# Side-chain swaps in an antibody against a Luteolibacter DUF3634 protein

The target was a DUF3634 family protein from Luteolibacter, possibly a single domain of it.

Target sequence: MLWFLKLTSALVLVIREGRLEVAKGNLPAHSRRAVEELLAGASVRDATLHTDGSGRIHFSRQVPRDLHQRLRNVLAST

Starting antibody Fv: VH: EVQLQQSGPELVKPGASVKISCKASGYTFTNNIFNWMKQSPEKSLEWIGEINLNTGKTTDNQKFKAKATLTVDKSSSTAYMQLKSLTSEDSAVYYCARDDSPYWGQGTSVTVSS VL: DIVLTQSPASLAVSLGQRATISCRASESVSYDGFSYLQWYQQKPGQPPKVLIYAGSKLLSGVPARFSGSGSGTDFSLNIHPVEEDDIAMYFCQQADDYPITFGGGTKLEIK

Structure prediction before any mutation:
Amino acid sequence: MLWFLKLTSALVLVIREGRLEVAKGNLPAHSRRAVEELLAGASVRDATLHTDGSGRIHFSRQVPRDLHQRLRNVLAST
Amino acid sequence: EVQLQQSGPELVKPGASVKISCKASGYTFTNNIFNWMKQSPEKSLEWIGEINLNTGKTTDNQKFKAKATLTVDKSSSTAYMQLKSLTSEDSAVYYCARDDSPYWGQGTSVTVSS
Amino acid sequence: DIVLTQSPASLAVSLGQRATISCRASESVSYDGFSYLQWYQQKPGQPPKVLIYAGSKLLSGVPARFSGSGSGTDFSLNIHPVEEDDIAMYFCQQADDYPITFGGGTKLEIK
């Protein structure tokens, strides 16, 4: 769990024991389902996704690199 | 903004236990994580662990797992840290901080003396 | 554990000059183009106070004479021009991996 993310990010998503939690911000239901499907398909159990000041999405090390662009595409359509 | 008020200073004997509180007030988000830090005169800052106010789930620094127990009371927005089997090495200022605020609690001094 | 090594342990700088404080991590604290490295200021009798997050980003209300730079394992805090109010301890902190760790601190004095 990364300490300063809720202070500084518009969106913070936490995956804990395979369950997606919106720690800060809003995530539409269709985007939530798409994120959950991608992460479950890769067996991601614990991870963090967050925005930076420019709105770019950053991923913790537990998110496979081959999912990064697909997750960015899902989150950008929100 | 979040304000954190910690319990007052503790002067205790070796072998005793203390329980330090950290009460949050002001604006809050829904998923609040409290962090605890130790600052002793001989050492810099050490992270003790974190606890989720909503779920009670902890992530502990293994170094402190036998020393510190973290708990919460959701209804009062209060986090607690119990330190047990105190020795002089536990004499320090202890801080709480929340993951949604840049401001730490004011600190709680614990002094262990025989 | 990621070990953060600060240097120097103390430094004295004339008013108006530049102070530079280094933080070296035993492992990268940067990933996916983001650095999980913060800088704190602590004055005597006070809790630490965040100055810089994400290696280089100033927290709102922090004077522009503070700046942070670096990535990966090597980070710097710069204070220019140094003012009397800057007499304090400075710490780096990483939040990339558990356990969260802090640097040993740097004492800044005015000479």

The site included the target's largely hydrophobic N-terminal segment, M1 to T8, and a polar surface bearing R16, H50, D52, R56, H58, R61 and R72. Numbering is sequential along each chain and follows no antibody scheme.

All structures and outcomes here were computed, and none was measured in a laboratory. Each variant was compared with the parent, the best design up to that point. Antibody residues are marked heavy-chain or light-chain, and the residues they touch belong to the target.

## 1. Light-chain Y36W

The first swap was Y to W at light-chain position 36, in CDR-L1, where the tyrosine packed against H50 and hydrogen-bonded to it.

Predicted binding was reduced. Tryptophan touched L5, T48, H50 and S60 but lost the hydrogen bond, and light-chain Y98 let go of M1. Broader contact apparently could not replace a well-placed hydroxyl.

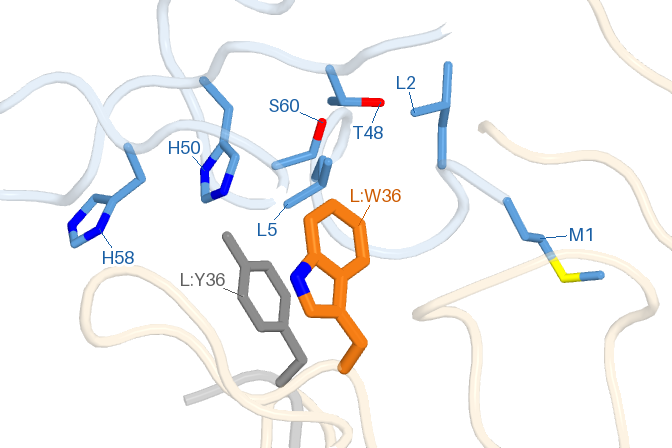
Light-chain Y36W near L5, T48, H50 and S60, with the old side chain gray, the new one orange and target residues blue. Here and below, any dashes link polar atoms that lie close in one sampled model; only those that persist from model to model count as bonds in the text.

## 2. Heavy-chain F29H

This variant changed F to H at heavy-chain position 29, in CDR-H1. The phenylalanine had no consistent target contact.

Predicted affinity decreased. Histidine only grazed K6, the binding pose shifted, and heavy-chain N31 lost its backbone hydrogen bond to K6. Phenylalanine here often supports the loop from within, a job that a polar ring may have done less well.

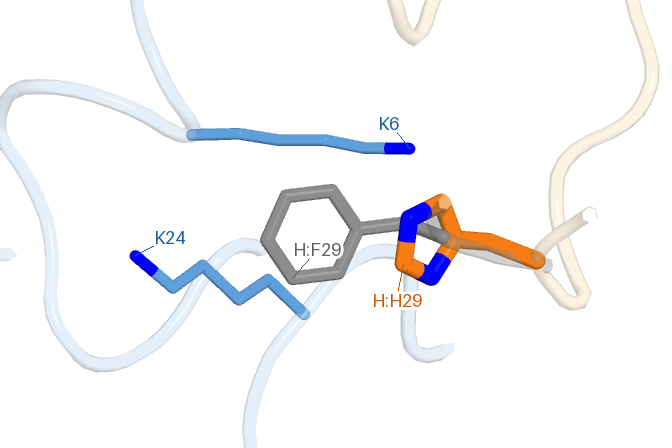
Heavy-chain F29H with target K6 and K24.

## 3. Light-chain F34L and L59N

Two light-chain swaps came together: F to L at position 34 and L to N at position 59. The CDR-L1 phenylalanine lay against H50, D52 and H58, while the CDR-L2 leucine brushed L7.

Predicted binding was sharply reduced. The new leucine reached only H58, the asparagine made no lasting contact, and light-chain D32 lost its salt bridge to R72. Removing the flat ring was a plausible cause, though the swaps were not tested separately.

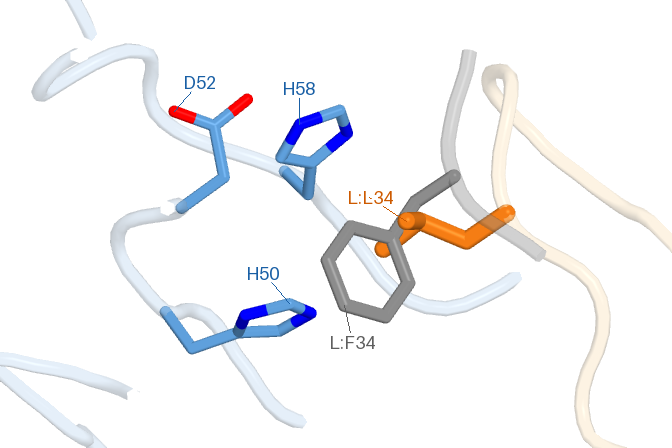
Light-chain F34L with target H50, D52 and H58.

## 4. Heavy-chain N52Y and light-chain Y31Q

This variant paired N to Y at heavy-chain position 52 with Y to Q at light-chain position 31. The CDR-H2 asparagine had no regular partner, whereas the CDR-L1 tyrosine touched F59, S60, R61, R65 and H68.

Predicted binding was improved, and the variant became the parent. The new tyrosine packed against R16 and hydrogen-bonded to it, while the glutamine touched only R61. Heavy-chain F29 and T30 also engaged K6. The new arginine contact or reduced bulk in CDR-L1 could have helped, but neither swap could be credited alone.

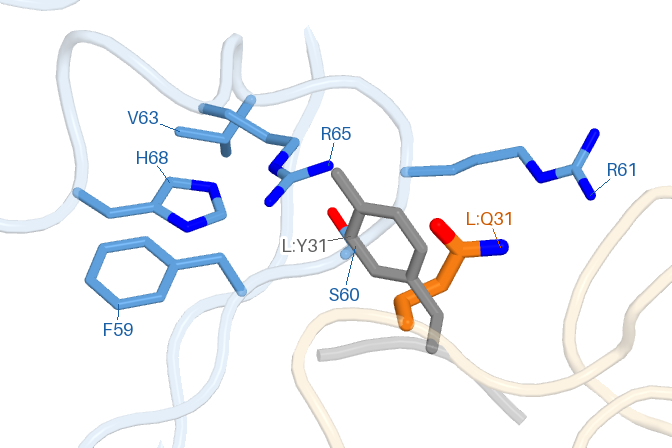
Light-chain Y31Q with target F59, S60, R61, R65 and H68.

## 5. Light-chain D32N and A95S

The light-chain swaps were D to N at position 32 and A to S at position 95. In CDR-L1, the aspartate formed salt bridges with R56 and R72, made a backbone hydrogen bond to H58 and touched H68. The CDR-L3 alanine contacted M1 and W3.

The pair decreased predicted affinity. Asparagine merely skimmed H58, R65 and H68, and serine kept only W3. Neutralizing a charge between arginines was probably costly, although the serine may have contributed.

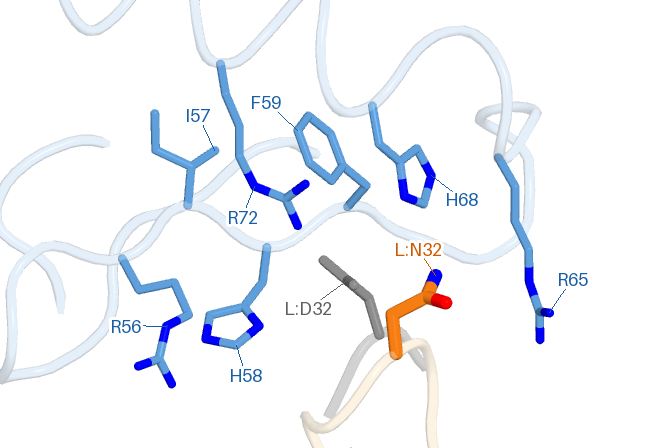
Light-chain D32N with target R56, H58, R65, H68 and R72.

## 6. Light-chain D32E and Y98G

Here D to E at light-chain position 32 accompanied Y to G at light-chain position 98. The aspartate bridged R56 and R72, and the CDR-L3 tyrosine rested on M1.

Again, predicted binding was reduced. Glutamate kept the R72 salt bridge and hydrogen-bonded to H68 but lost R56 and H58, while glycine lost M1. The longer acid may have fitted less well despite its matching charge, though the missing tyrosine could also explain the result.

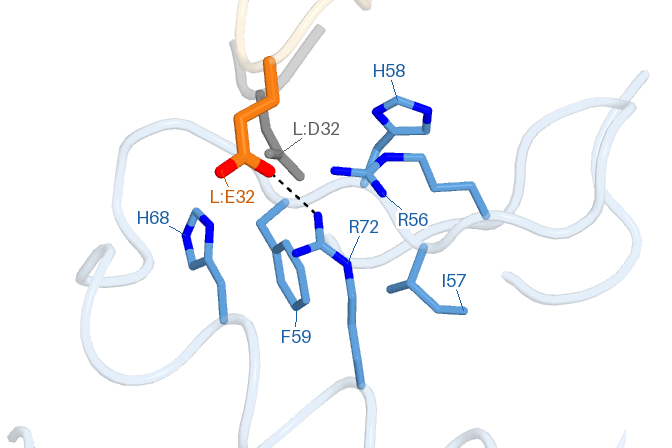
Light-chain D32E with target R56, H58, H68 and R72.

## 7. Light-chain F34Y

The swap was F to Y at light-chain position 34, whose ring now touched L5, H50, D52 and H58.

Predicted affinity increased, and the tyrosine was carried forward. It stayed against H50, D52 and H58 but left L5. Its hydroxyl may have suited these polar neighbours, although no new hydrogen bond appeared to explain the gain.

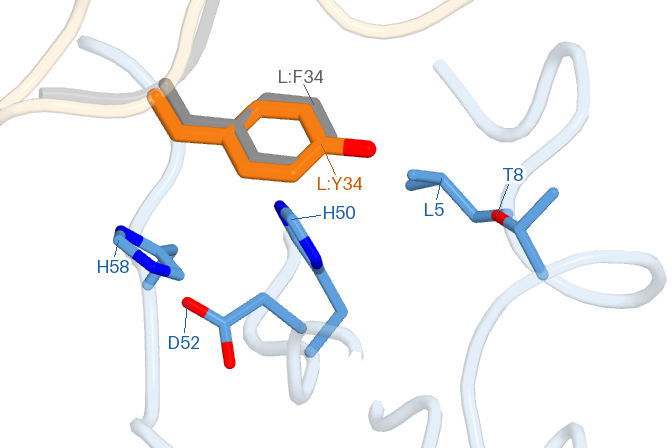
Light-chain F34Y with target L5, H50, D52 and H58.

## 8. Heavy-chain N35H

This variant changed N to H at heavy-chain position 35, a CDR-H1 residue that lay against W3.

Predicted binding was essentially unchanged, so the parent stayed. Histidine also packed against W3, while light-chain Y40 traded a hydrogen bond to W3 for contact with F4. Either polar side chain seemed able to line this spot.

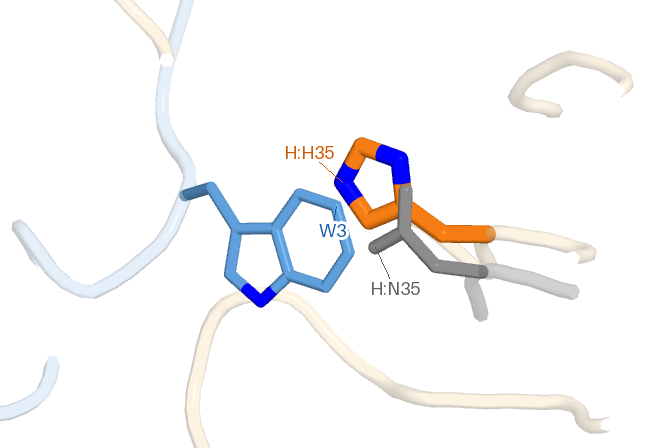
Heavy-chain N35H with target W3.

## 9. Light-chain Y36L

Next came Y to L at light-chain position 36, replacing the ring that packed against and hydrogen-bonded to H50.

The swap reduced predicted binding. Leucine lost H50 and made only glancing contact with L5. Both a larger and a smaller replacement had now lost the hydrogen bond, suggesting that tyrosine's reach and hydroxyl mattered.

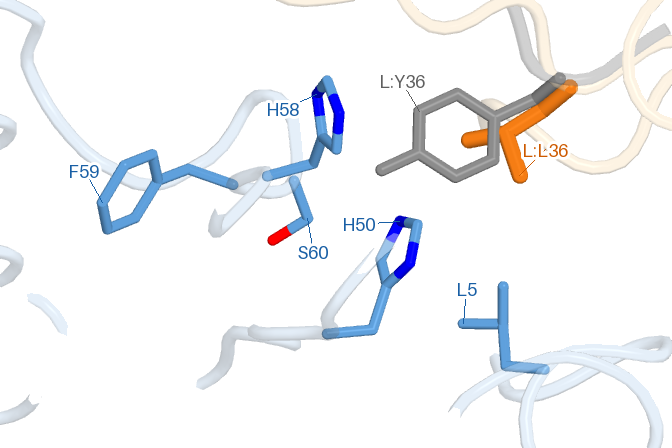
Light-chain Y36L with target L5 and H50.

## 10. Light-chain Y34T

The swap of Y to T at light-chain position 34 replaced the ring lying across H50, D52 and H58.

Predicted affinity decreased steeply. Threonine hydrogen-bonded to H58 but no longer packed against the patch, and heavy-chain D99 lost a backbone hydrogen bond with F4. A hydroxyl on a short side chain was apparently no substitute for a broad aromatic face.

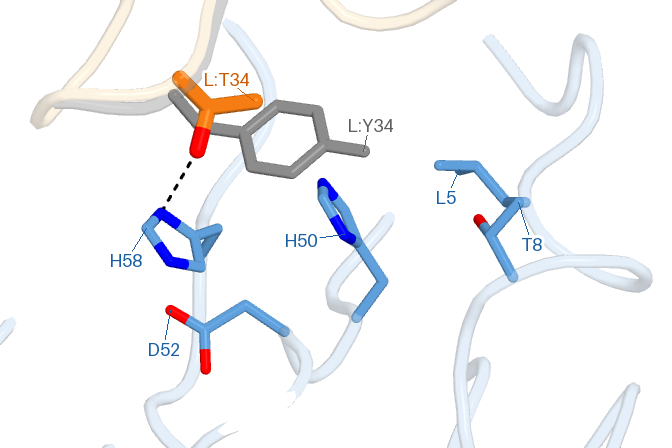
Light-chain Y34T with target H50, D52 and H58.

## 11. Light-chain Q31W

This variant changed Q to W at light-chain position 31, where glutamine rested against R61.

Predicted binding was reduced. Tryptophan also touched only R61, and some contacts were gained elsewhere, so the contacts did not explain the loss. A bulky ring may simply have been harder to accommodate.

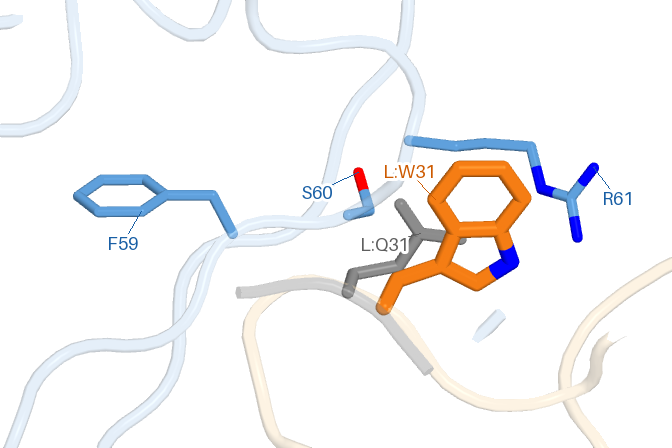
Light-chain Q31W with target F59, S60 and R61.

## 12. Light-chain Q93M

The swap was Q to M at light-chain position 93, in CDR-L3. The glutamine scarcely reached W3.

Predicted binding was improved, making this the new parent. Methionine packed against W3, as did heavy-chain A97, and light-chain Q38 replaced light-chain Y40 as the tryptophan's hydrogen-bond partner. A flexible, nonpolar side chain probably fitted the indole ring better than an amide had.

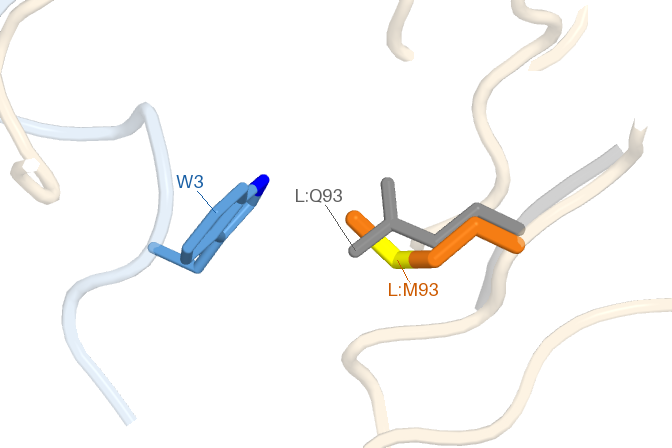
Light-chain Q93M with target W3.

## 13. Heavy-chain D99L

Here the swap was D to L at heavy-chain position 99, in CDR-H3. The aspartate touched L2, shared a backbone hydrogen bond with F4 and formed a salt bridge with K6.

A large decrease in predicted affinity followed. Leucine packed against L2, W3 and K6, but both polar interactions vanished, as did the light-chain Q38 bond to W3. Even beside this hydrophobic segment, the lysine seemed to need a charged partner.

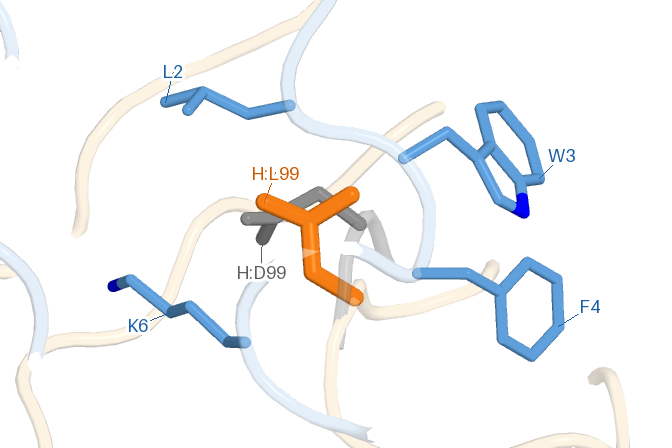
Heavy-chain D99L with target L2, W3, F4 and K6.

## 14. Heavy-chain N31E

This variant changed N to E at heavy-chain position 31, in CDR-H1, which made a backbone hydrogen bond to K6.

Predicted binding was about the same, and the swap was not kept. Glutamate preserved that bond, though it placed a negative charge near E21 and heavy-chain T30 lost its own bond to K6. The position was probably tolerant because its contact ran through the backbone.

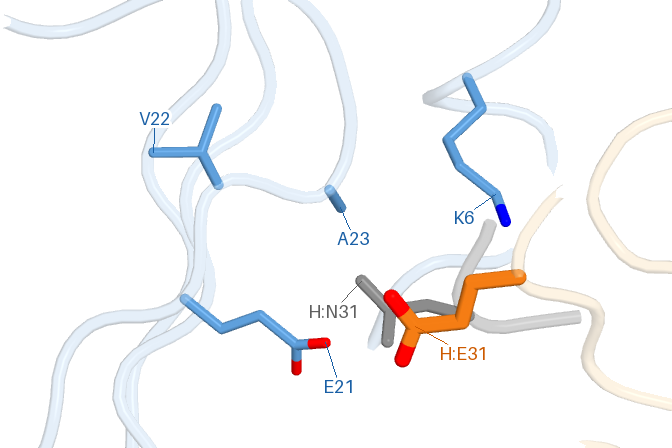
Heavy-chain N31E with target K6 and E21.

## 15. Heavy-chain P102Y and light-chain Y98F

The swaps were P to Y at heavy-chain position 102 and Y to F at light-chain position 98. The CDR-H3 proline contacted F4 and L7, and the tyrosine contacted M1.

Together they reduced predicted binding. Both new residues kept the same partners, but light-chain Q38 and A95 lost their hold on W3, and heavy-chain D100 left K6. Replacing the rigid proline may have disturbed the loop, though neither swap was isolated.

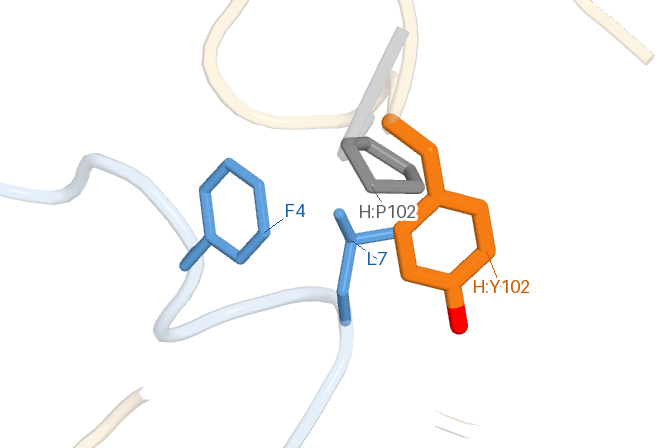
Heavy-chain P102Y with target F4 and L7.

## 16. Light-chain Y34R

Next was Y to R at light-chain position 34, where tyrosine covered H50, D52 and H58.

Predicted binding was greatly reduced. Arginine touched both histidines but lost D52, forming no salt bridge with it. A flexible, charged side chain probably covered this patch less well than an aromatic ring.

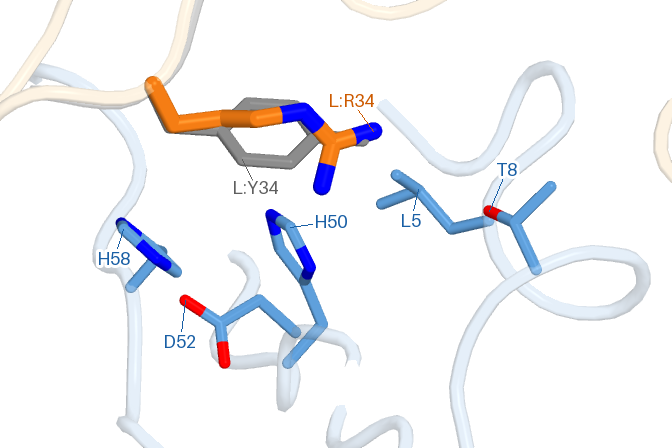
Light-chain Y34R with target H50, D52 and H58.

## 17. Heavy-chain Y52Q

This variant changed Y to Q at heavy-chain position 52. The tyrosine packed against L2 and R16 and hydrogen-bonded to the arginine.

Predicted affinity was little changed, and the parent was retained. Glutamine only brushed R16, so the tyrosine's contacts appeared dispensable. This hinted, without proving it, that the light-chain swap had mattered more in variant 4.

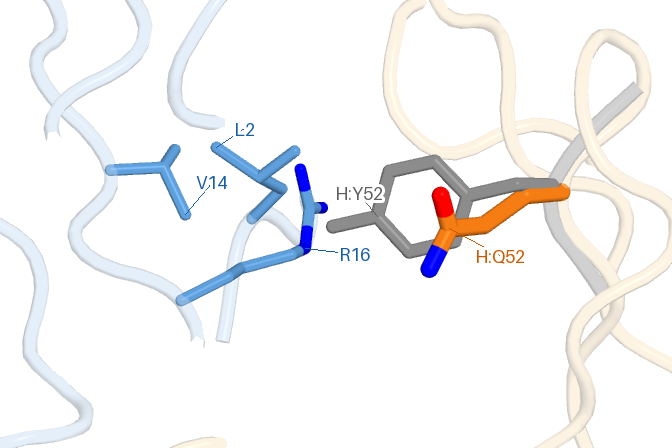
Heavy-chain Y52Q with target L2, V14 and R16.

## The resulting design

The best design was variant 12, carrying heavy-chain N52Y and light-chain Y31Q, F34Y and Q93M. Its predicted binding was greatly improved over the start, and its interface was modelled with confidence.

Final sequences: VH: EVQLQQSGPELVKPGASVKISCKASGYTFTNNIFNWMKQSPEKSLEWIGEIYLNTGKTTDNQKFKAKATLTVDKSSSTAYMQLKSLTSEDSAVYYCARDDSPYWGQGTSVTVSS VL: DIVLTQSPASLAVSLGQRATISCRASESVSQDGYSYLQWYQQKPGQPPKVLIYAGSKLLSGVPARFSGSGSGTDFSLNIHPVEEDDIAMYFCMQADDYPITFGGGTKLEIK

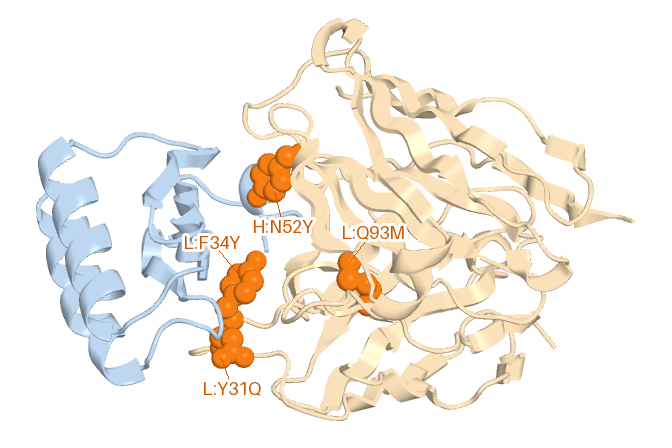
The final complex, with the target pale blue, the antibody pale orange and side chains that differ from the start as orange spheres.

## What this target wants from a binder

At the target's N-terminus, the predictions favored nonpolar packing around W3, notably from methionine at light-chain position 93, and an aspartate at heavy-chain position 99 to pair with K6. They also favored keeping heavy-chain F29.

On the polar surface, they favored an aromatic ring at light-chain position 34, preferably tyrosine, across H50, D52 and H58, and another tyrosine at light-chain position 36 to hydrogen-bond with H50. Aspartate at light-chain position 32, between R56 and R72, and heavy-chain P102, against F4 and L7, also looked worth keeping, although both were changed only in paired swaps.

Heavy-chain positions 31, 35 and 52 tolerated the alternatives tried. The predictions argued against tryptophan at light-chain positions 31 and 36, and most strongly against losing the ring at light-chain position 34 or trading the K6 salt bridge for hydrophobic contact.